Mutations in a minibinder against a bacterial DUF1820 family protein

The starting design is an 85-residue helical minibinder that rests mainly its second and third helices against the target, a bacterial DUF1820 family protein.

Target sequence: MAKTYYVLRRANGDILTVDIEGRQAIAIWEDERAVRRSKLTNPELIVYVPAPLTRQLVERRFPDRDVSFFLVDSRDPDLKTGRRMSPADVFPEPELAEAA

Starting binder sequence: SKEKVEEFAKILKEKVEKYAKKGHNKQHILLYKELIDNSTEEGILDFFVELLKQDIEYVKDEGERMKILYEFLEEALEELEKILS

Backbone model:
Amino acid sequence: MAKTYYVLRRANGDILTVDIEGRQAIAIWEDERAVRRSKLTNPELIVYVPAPLTRQLVERRFPDRDVSFFLVDSRDPDLKTGRRMSPADVFPEPELAEAA
Amino acid sequence: SKEKVEEFAKILKEKVEKYAKKGHNKQHILLYKELIDNSTEEGILDFFVELLKQDIEYVKDEGERMKILYEFLEEALEELEKILS
């Protein structure tokens, strides 16, 4: 049931980020078809491979940071159209029993 | 290894010269050469295997528009897998 978003990773392990309105965000794609569309229309993305977005990846690559995500509209080859998302939007918590 | 990276870079140069003489795909093809030439990452060849496999899948159904790029990618992957075998 959980939705898996995708990021773009390059050889040194860096994850593609975008600068939206002066604030950096992790670029994410809805699925691999969206990644494919972006890579086919933006040559700058050739050096990246898709990877599933996981909480562990974000914690490893962006430690001790407040992070935000930018869900890219893959029809825009310049990666400037999309929607900002918070960690809570991307990694919704599963239903939890009340804990002590 | 550095020796295998240099071997692949020479092969990739030959494939670039074969496929990037003219046309739409030249800029794309040159970016793969720039990637291997500028990389100092120890795992660059393993990354290149992953990259070439993904990009072949992304372009294989694009028909005549991407035919030159598709053929370049397939030949590059074939040679790289020989180097790594």

All structures and binding changes here are computed predictions, not experimental observations.

On the binder's second helix, His28, Leu31, Tyr32 and Leu35 cover a nonpolar patch formed by target Pro43, Ile46 and Val47. On its third, Phe47 lies against target Arg10, Ala11 and Val49, and Tyr58 against a target helix. Binder Glu50, Asp55 and Glu62 form salt bridges with target Arg9, Lys39 and Arg36, respectively. Each round mutates the working design, the best binder so far, and only improvements are carried forward.

Does aspartate in place of Glu41, with tyrosine in place of Glu50, improve predicted binding? No, it is a large regression. The variant has no reliable pose, so its contacts are unknown. Tyrosine lacks the charge that pairs with target Arg9, and aspartate shortens the loop side chain beside target Ala11 and Asn12. Either could matter.

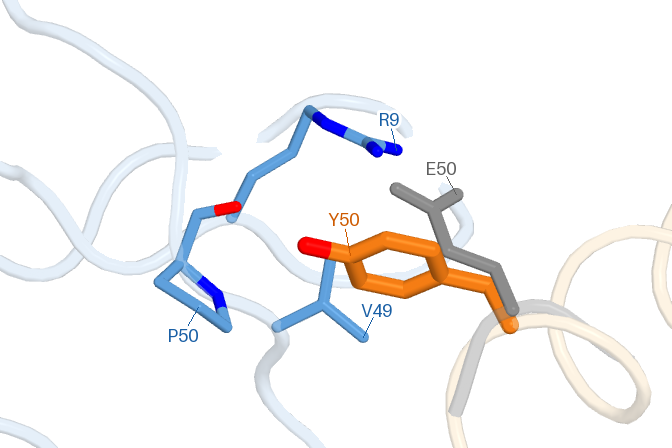
Tyrosine in place of Glu50, overlaid on the earlier pose near target Arg9, Val49 and Pro50, with the old side chain gray, the new orange and target residues blue. Only one of the repeated predictions is pictured each time, with dashes for its possible hydrogen bonds; only those that persist from model to model count as bonds in the text.

Do leucine in place of Phe47 and aspartate in place of Glu62 make the modelled association less stable? Yes, much less, and no dependable pose emerges. The aromatic ring against target Arg10, Ala11 and Val49 is gone, and the shorter acid may struggle to reach target Arg36.

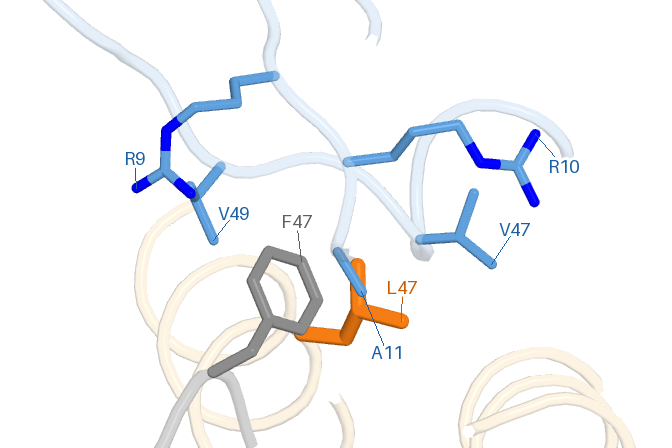
Leucine in place of Phe47, overlaid on the earlier pose near target Arg10, Ala11 and Val49.

Is lysine in place of Leu31 a help, a hindrance or neither for predicted binding? A large help. Its long hydrocarbon stem preserves the packing against target Pro43 and Ile46, while it also reaches target Glu44 and forms a salt bridge. Binder His28 gains a hydrogen bond to the backbone of target Lys39. A flexible side chain with a polar tip seems to suit this border between nonpolar and charged surface. Lys31 enters the working design.

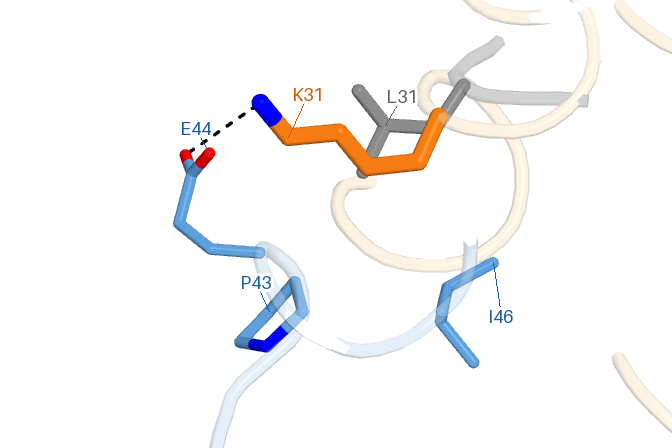
Lysine in place of Leu31, beside target Pro43, Glu44 and Ile46.

Is arginine in place of Leu51, with valine in place of Asp61, a predicted improvement? No, a severe regression, with no trustworthy pose. Leu51 touches target Val49, where a bulky charge is probably unwelcome. Asp61 makes no lasting target contact, but this round cannot exclude an effect on its loop.

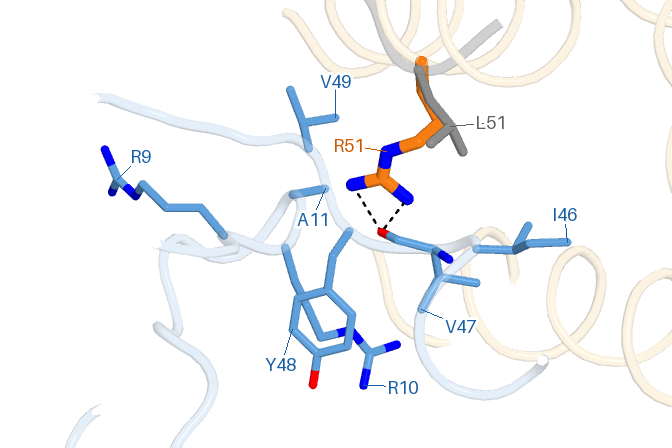
Arginine in place of Leu51, near target Val47, Tyr48 and Val49.

Do methionine in place of His28 and leucine in place of Lys31 destabilize the modelled complex? Yes, greatly. Methionine cannot reproduce histidine's hydrogen bonds to the backbone of target Lys39 and Leu40, and touches only target Ile46. Leucine gives up target Glu44. Since it undoes the earlier gain, methionine's own cost is uncertain.

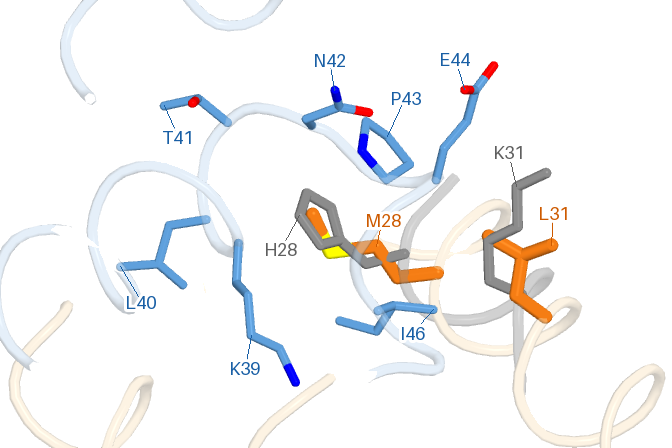
Methionine in place of His28 and leucine in place of Lys31, near target Lys39, Leu40, Glu44 and Ile46.

What is the predicted verdict on isoleucine in place of Phe47? A major hindrance. The binder can no longer be placed with confidence. Isoleucine is also hydrophobic, so the surface at target Arg10, Ala11 and Val49 apparently selects for shape as well.

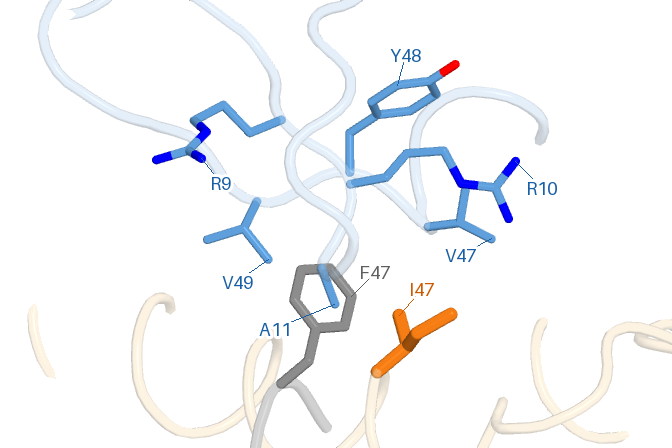
Isoleucine in place of Phe47, near target Arg10, Ala11 and Val49.

Do aspartate in place of Gln27 and asparagine in place of Glu41 improve computed binding? Yes, they do. Position 27 stays against target Pro43, while position 41 trades packing against target Ala11 and Asn12 for a hydrogen bond to that alanine's backbone. Binder His28 and Tyr32 gain contact with target Leu40 and Val47, respectively, although binder Glu34 now sits near the like-charged target Glu44. Neither mutation can be credited alone, and both join the working design.

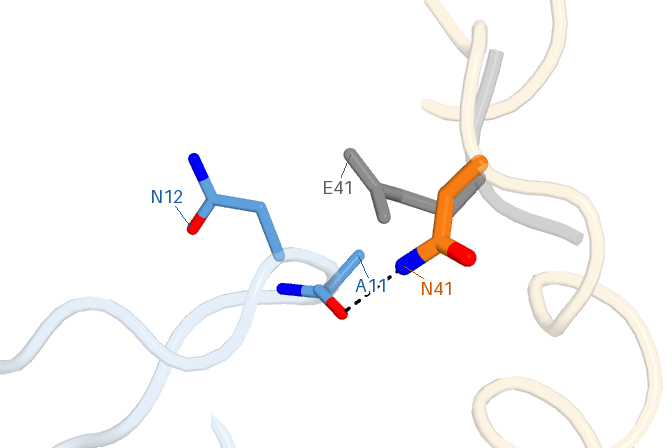
Asparagine in place of Glu41, beside target Ala11 and Asn12.

Does valine in place of Met66 make the predicted association less stable? Yes, it does. Methionine reaches from the fourth helix to target Leu40, which the shorter valine only grazes. Binder His28 also stops packing against that leucine, suggesting that covering it takes reach.

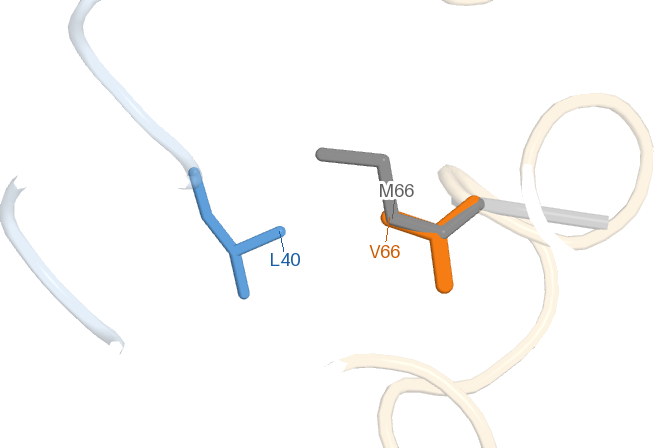
Valine in place of Met66, beside target Leu40.

Is tryptophan in place of Phe47 expected to help or hinder binding? It hinders. The larger ring keeps target Arg10, Ala11 and Val49 and adds target Arg9, but binder Tyr58 loses a hydrogen bond to target Glu32. The extra bulk may shift how the third helix sits.

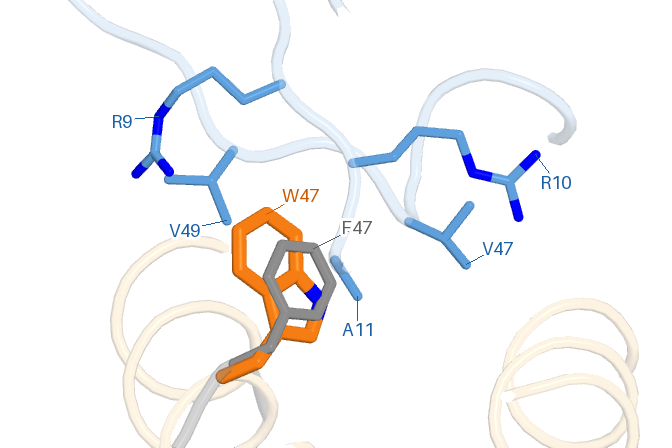
Tryptophan in place of Phe47, near target Arg9, Arg10, Ala11 and Val49.

Does leucine in place of Phe47, now with alanine in place of Asp55, improve modelled binding? No, it is far worse, and the pose is unresolved. The pair removes both the aromatic ring and the salt bridge to target Lys39, so their costs cannot be separated.

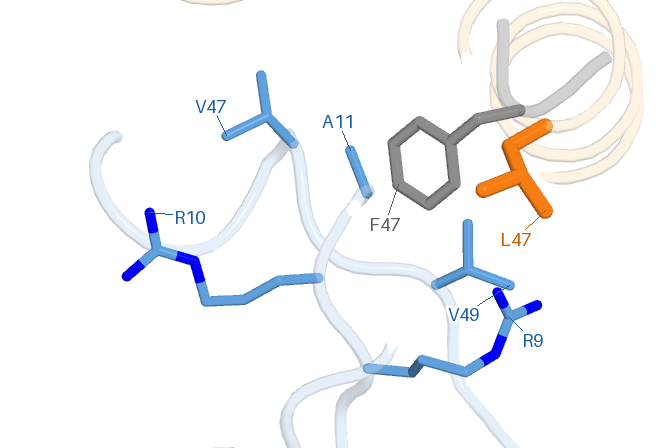
Leucine in place of Phe47, superimposed on the earlier pose beside target Arg10, Ala11 and Val49.

Do tyrosine in place of Asp27 and asparagine in place of Lys31 weaken the predicted association? Yes, sharply. Tyr27 still touches target Pro43. Asn31 hydrogen-bonds to that proline's backbone but loses lysine's packing and its salt bridge to target Glu44, plausibly because it is too short.

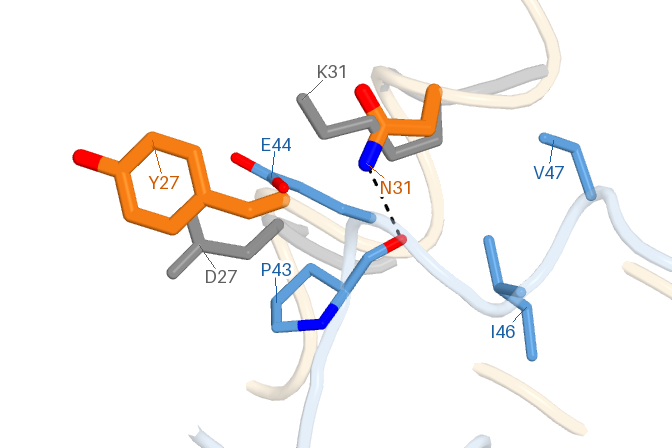
Asparagine in place of Lys31 and tyrosine in place of Asp27, near target Pro43, Glu44 and Ile46.

Are leucine in place of His28 and phenylalanine in place of Leu35 a help or a hindrance? A large predicted hindrance. Leu28 touches target Thr41 and Pro43 but forfeits histidine's backbone hydrogen bonds. Phe35 stays on target Val47, while binder Tyr32 loses it. Missing bonds, added bulk or both may unsettle the second helix.

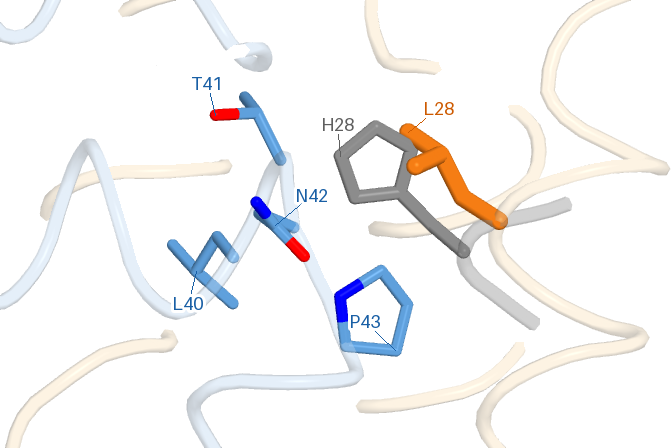
Leucine in place of His28, with the old binder overlaid on the new pose near target Leu40, Thr41 and Pro43.

Is leucine in place of Lys31, with asparagine in place of Asp55, an improvement? No, predicted binding falls steeply. The salt bridges to target Glu44 and Lys39 vanish, as do binder His28's backbone hydrogen bonds. Asn55 hydrogen-bonds to target Lys39 and the backbone of target Ile46, apparently without making up the loss.

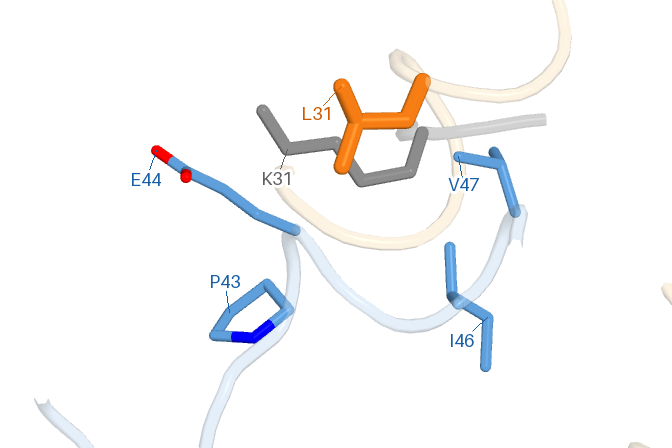
Leucine in place of Lys31, beside target Pro43, Glu44 and Ile46.

Does tyrosine in place of Arg65 make the complex less stable? No, computed stability is about the same. Arginine only brushes target Leu40 and Thr41, and tyrosine finds no consistent partner, so the position looks peripheral. Arg65 stays.

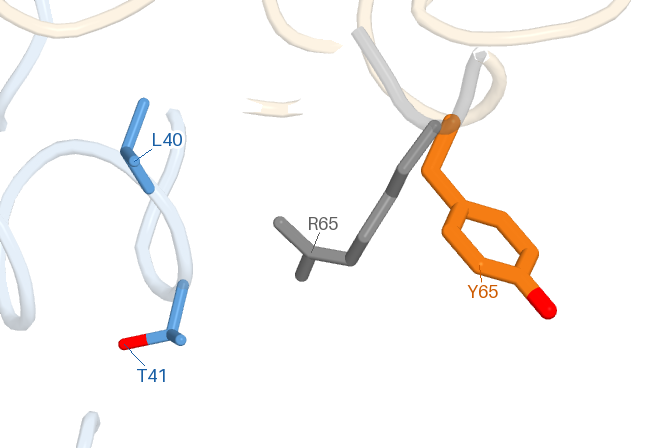
Tyrosine in place of Arg65, near target Leu40 and Thr41.

What is the verdict on methionine in place of Phe47? A large hindrance to predicted binding. Methionine retains target Ala11 and Val49 but misses target Arg10, and binder Glu50 loses its salt bridge to target Arg9. A flexible chain seems a poor substitute for the flat ring.

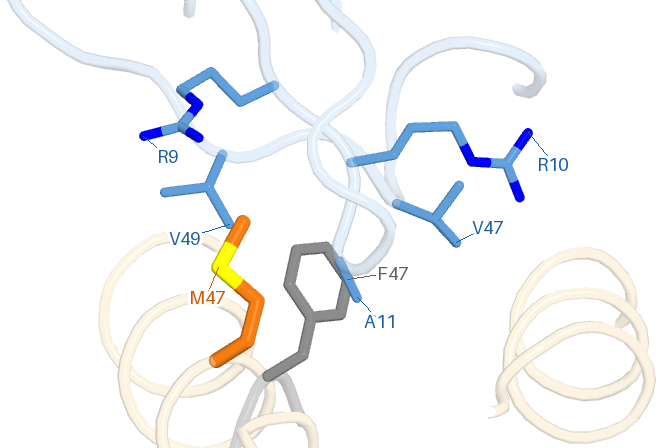
Methionine in place of Phe47, near target Arg9, Arg10, Ala11 and Val49.

Do tyrosine in place of Phe47 and glutamine in place of Leu73 improve expected binding? No, they bring a large regression and no credible pose. The added hydroxyl may fit poorly near target Ala11 and Val49. Leu73 has no persistent target contact, but a polar replacement could disturb the binder's own fold.

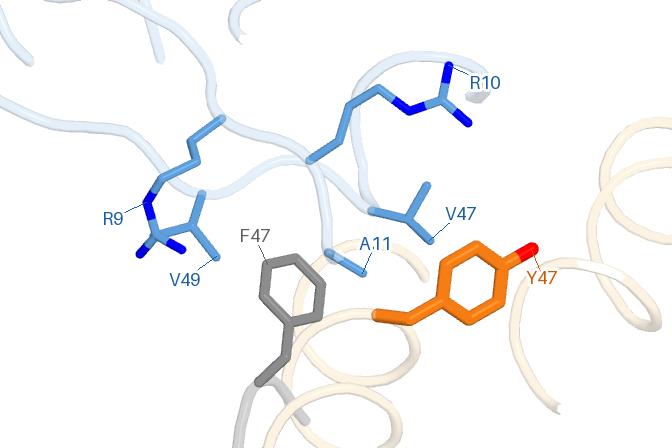
Tyrosine in place of Phe47, overlaid on the earlier pose near target Arg10, Ala11 and Val49.

Does tyrosine in place of Lys31 loosen the modelled association? Yes, greatly. Tyrosine touches target Pro43 and hydrogen-bonds to target Glu44, but the salt bridge and the packing against target Ile46 disappear. The rigid ring probably cannot follow this surface as lysine does.

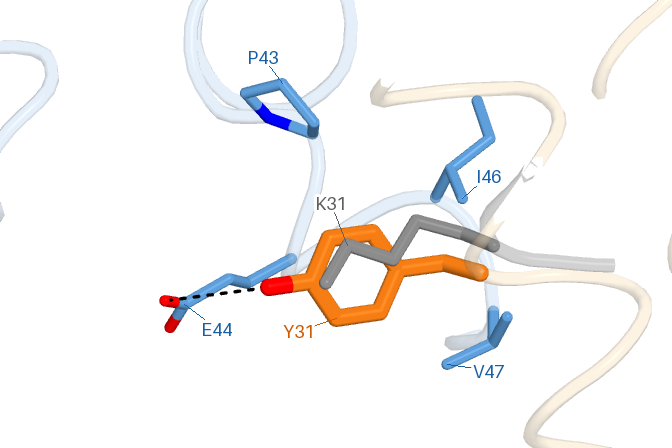
Tyrosine in place of Lys31, beside target Pro43, Glu44 and Ile46.

Do glutamine in place of Lys31 and methionine in place of Leu35 help or hinder predicted binding? Neither, really, so the working design stands. Glutamine loses the salt bridge yet still spans target Pro43, Glu44 and Ile46, and methionine keeps target Val47. That span may matter more than charge, though Met35 or a new hydrogen bond from binder Gln54 to target Lys39 could be compensating.

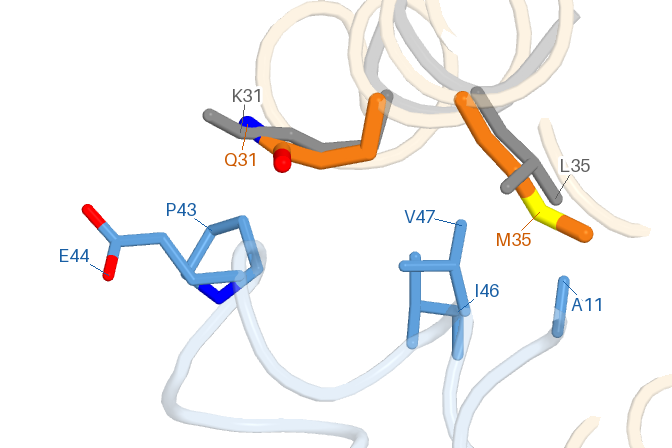
Glutamine in place of Lys31 and methionine in place of Leu35, near target Pro43, Glu44, Ile46 and Val47.

Does isoleucine in place of Leu51 improve computed binding? No, it is far worse. Both isomers touch target Val47 and Val49, so the local contacts do not explain the drop. Branching nearer the backbone may shift the helices, since binder His28 and Tyr32 lose their packing against target Leu40 and Val47, respectively.

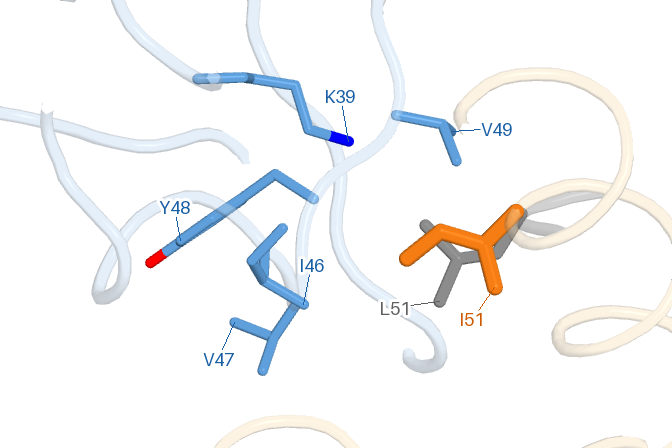
Isoleucine in place of Leu51, near target Ile46, Val47 and Val49.

The best design overall carries Asp27, Lys31 and Asn41. It is predicted to bind far better than the start, with a confidently modelled interface.

Final binder sequence: SKEKVEEFAKILKEKVEKYAKKGHNKDHILKYKELIDNSTNEGILDFFVELLKQDIEYVKDEGERMKILYEFLEEALEELEKILS

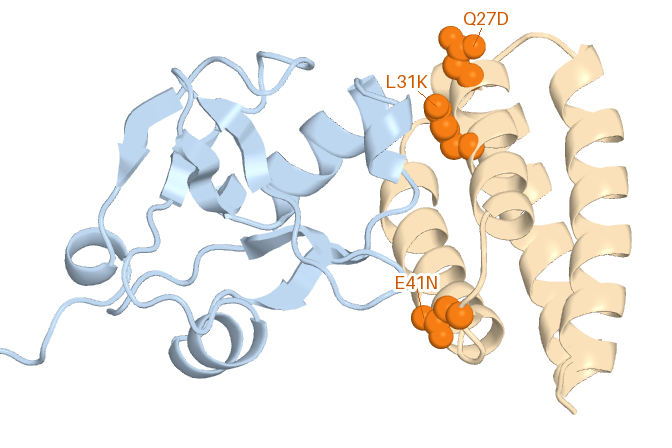
The whole final complex, with the target pale blue, the binder pale orange and side chains that differ from the start as orange spheres.

Against this target, the predictions favor a long, flexible, polar-tipped side chain at binder position 31 that spans target Pro43, Glu44 and Ile46. Lysine serves, as does glutamine alongside Met35. They favor phenylalanine at 47 and leucine at 51 against target Val49, methionine's reach from 66 to target Leu40, and Asp27 with Asn41 as a pair.

They also support keeping binder His28 for its hydrogen bonds to the target backbone, and the acids at 50, 55 and 62 opposite the target's basic residues, although these are only changed in paired mutations. Binder Tyr58 packs broadly in the model but is untested. The predictions disfavor leucine or tyrosine at 31, aliphatic or oversized replacements at 47, and beta-branched side chains at 47, 51 and 66.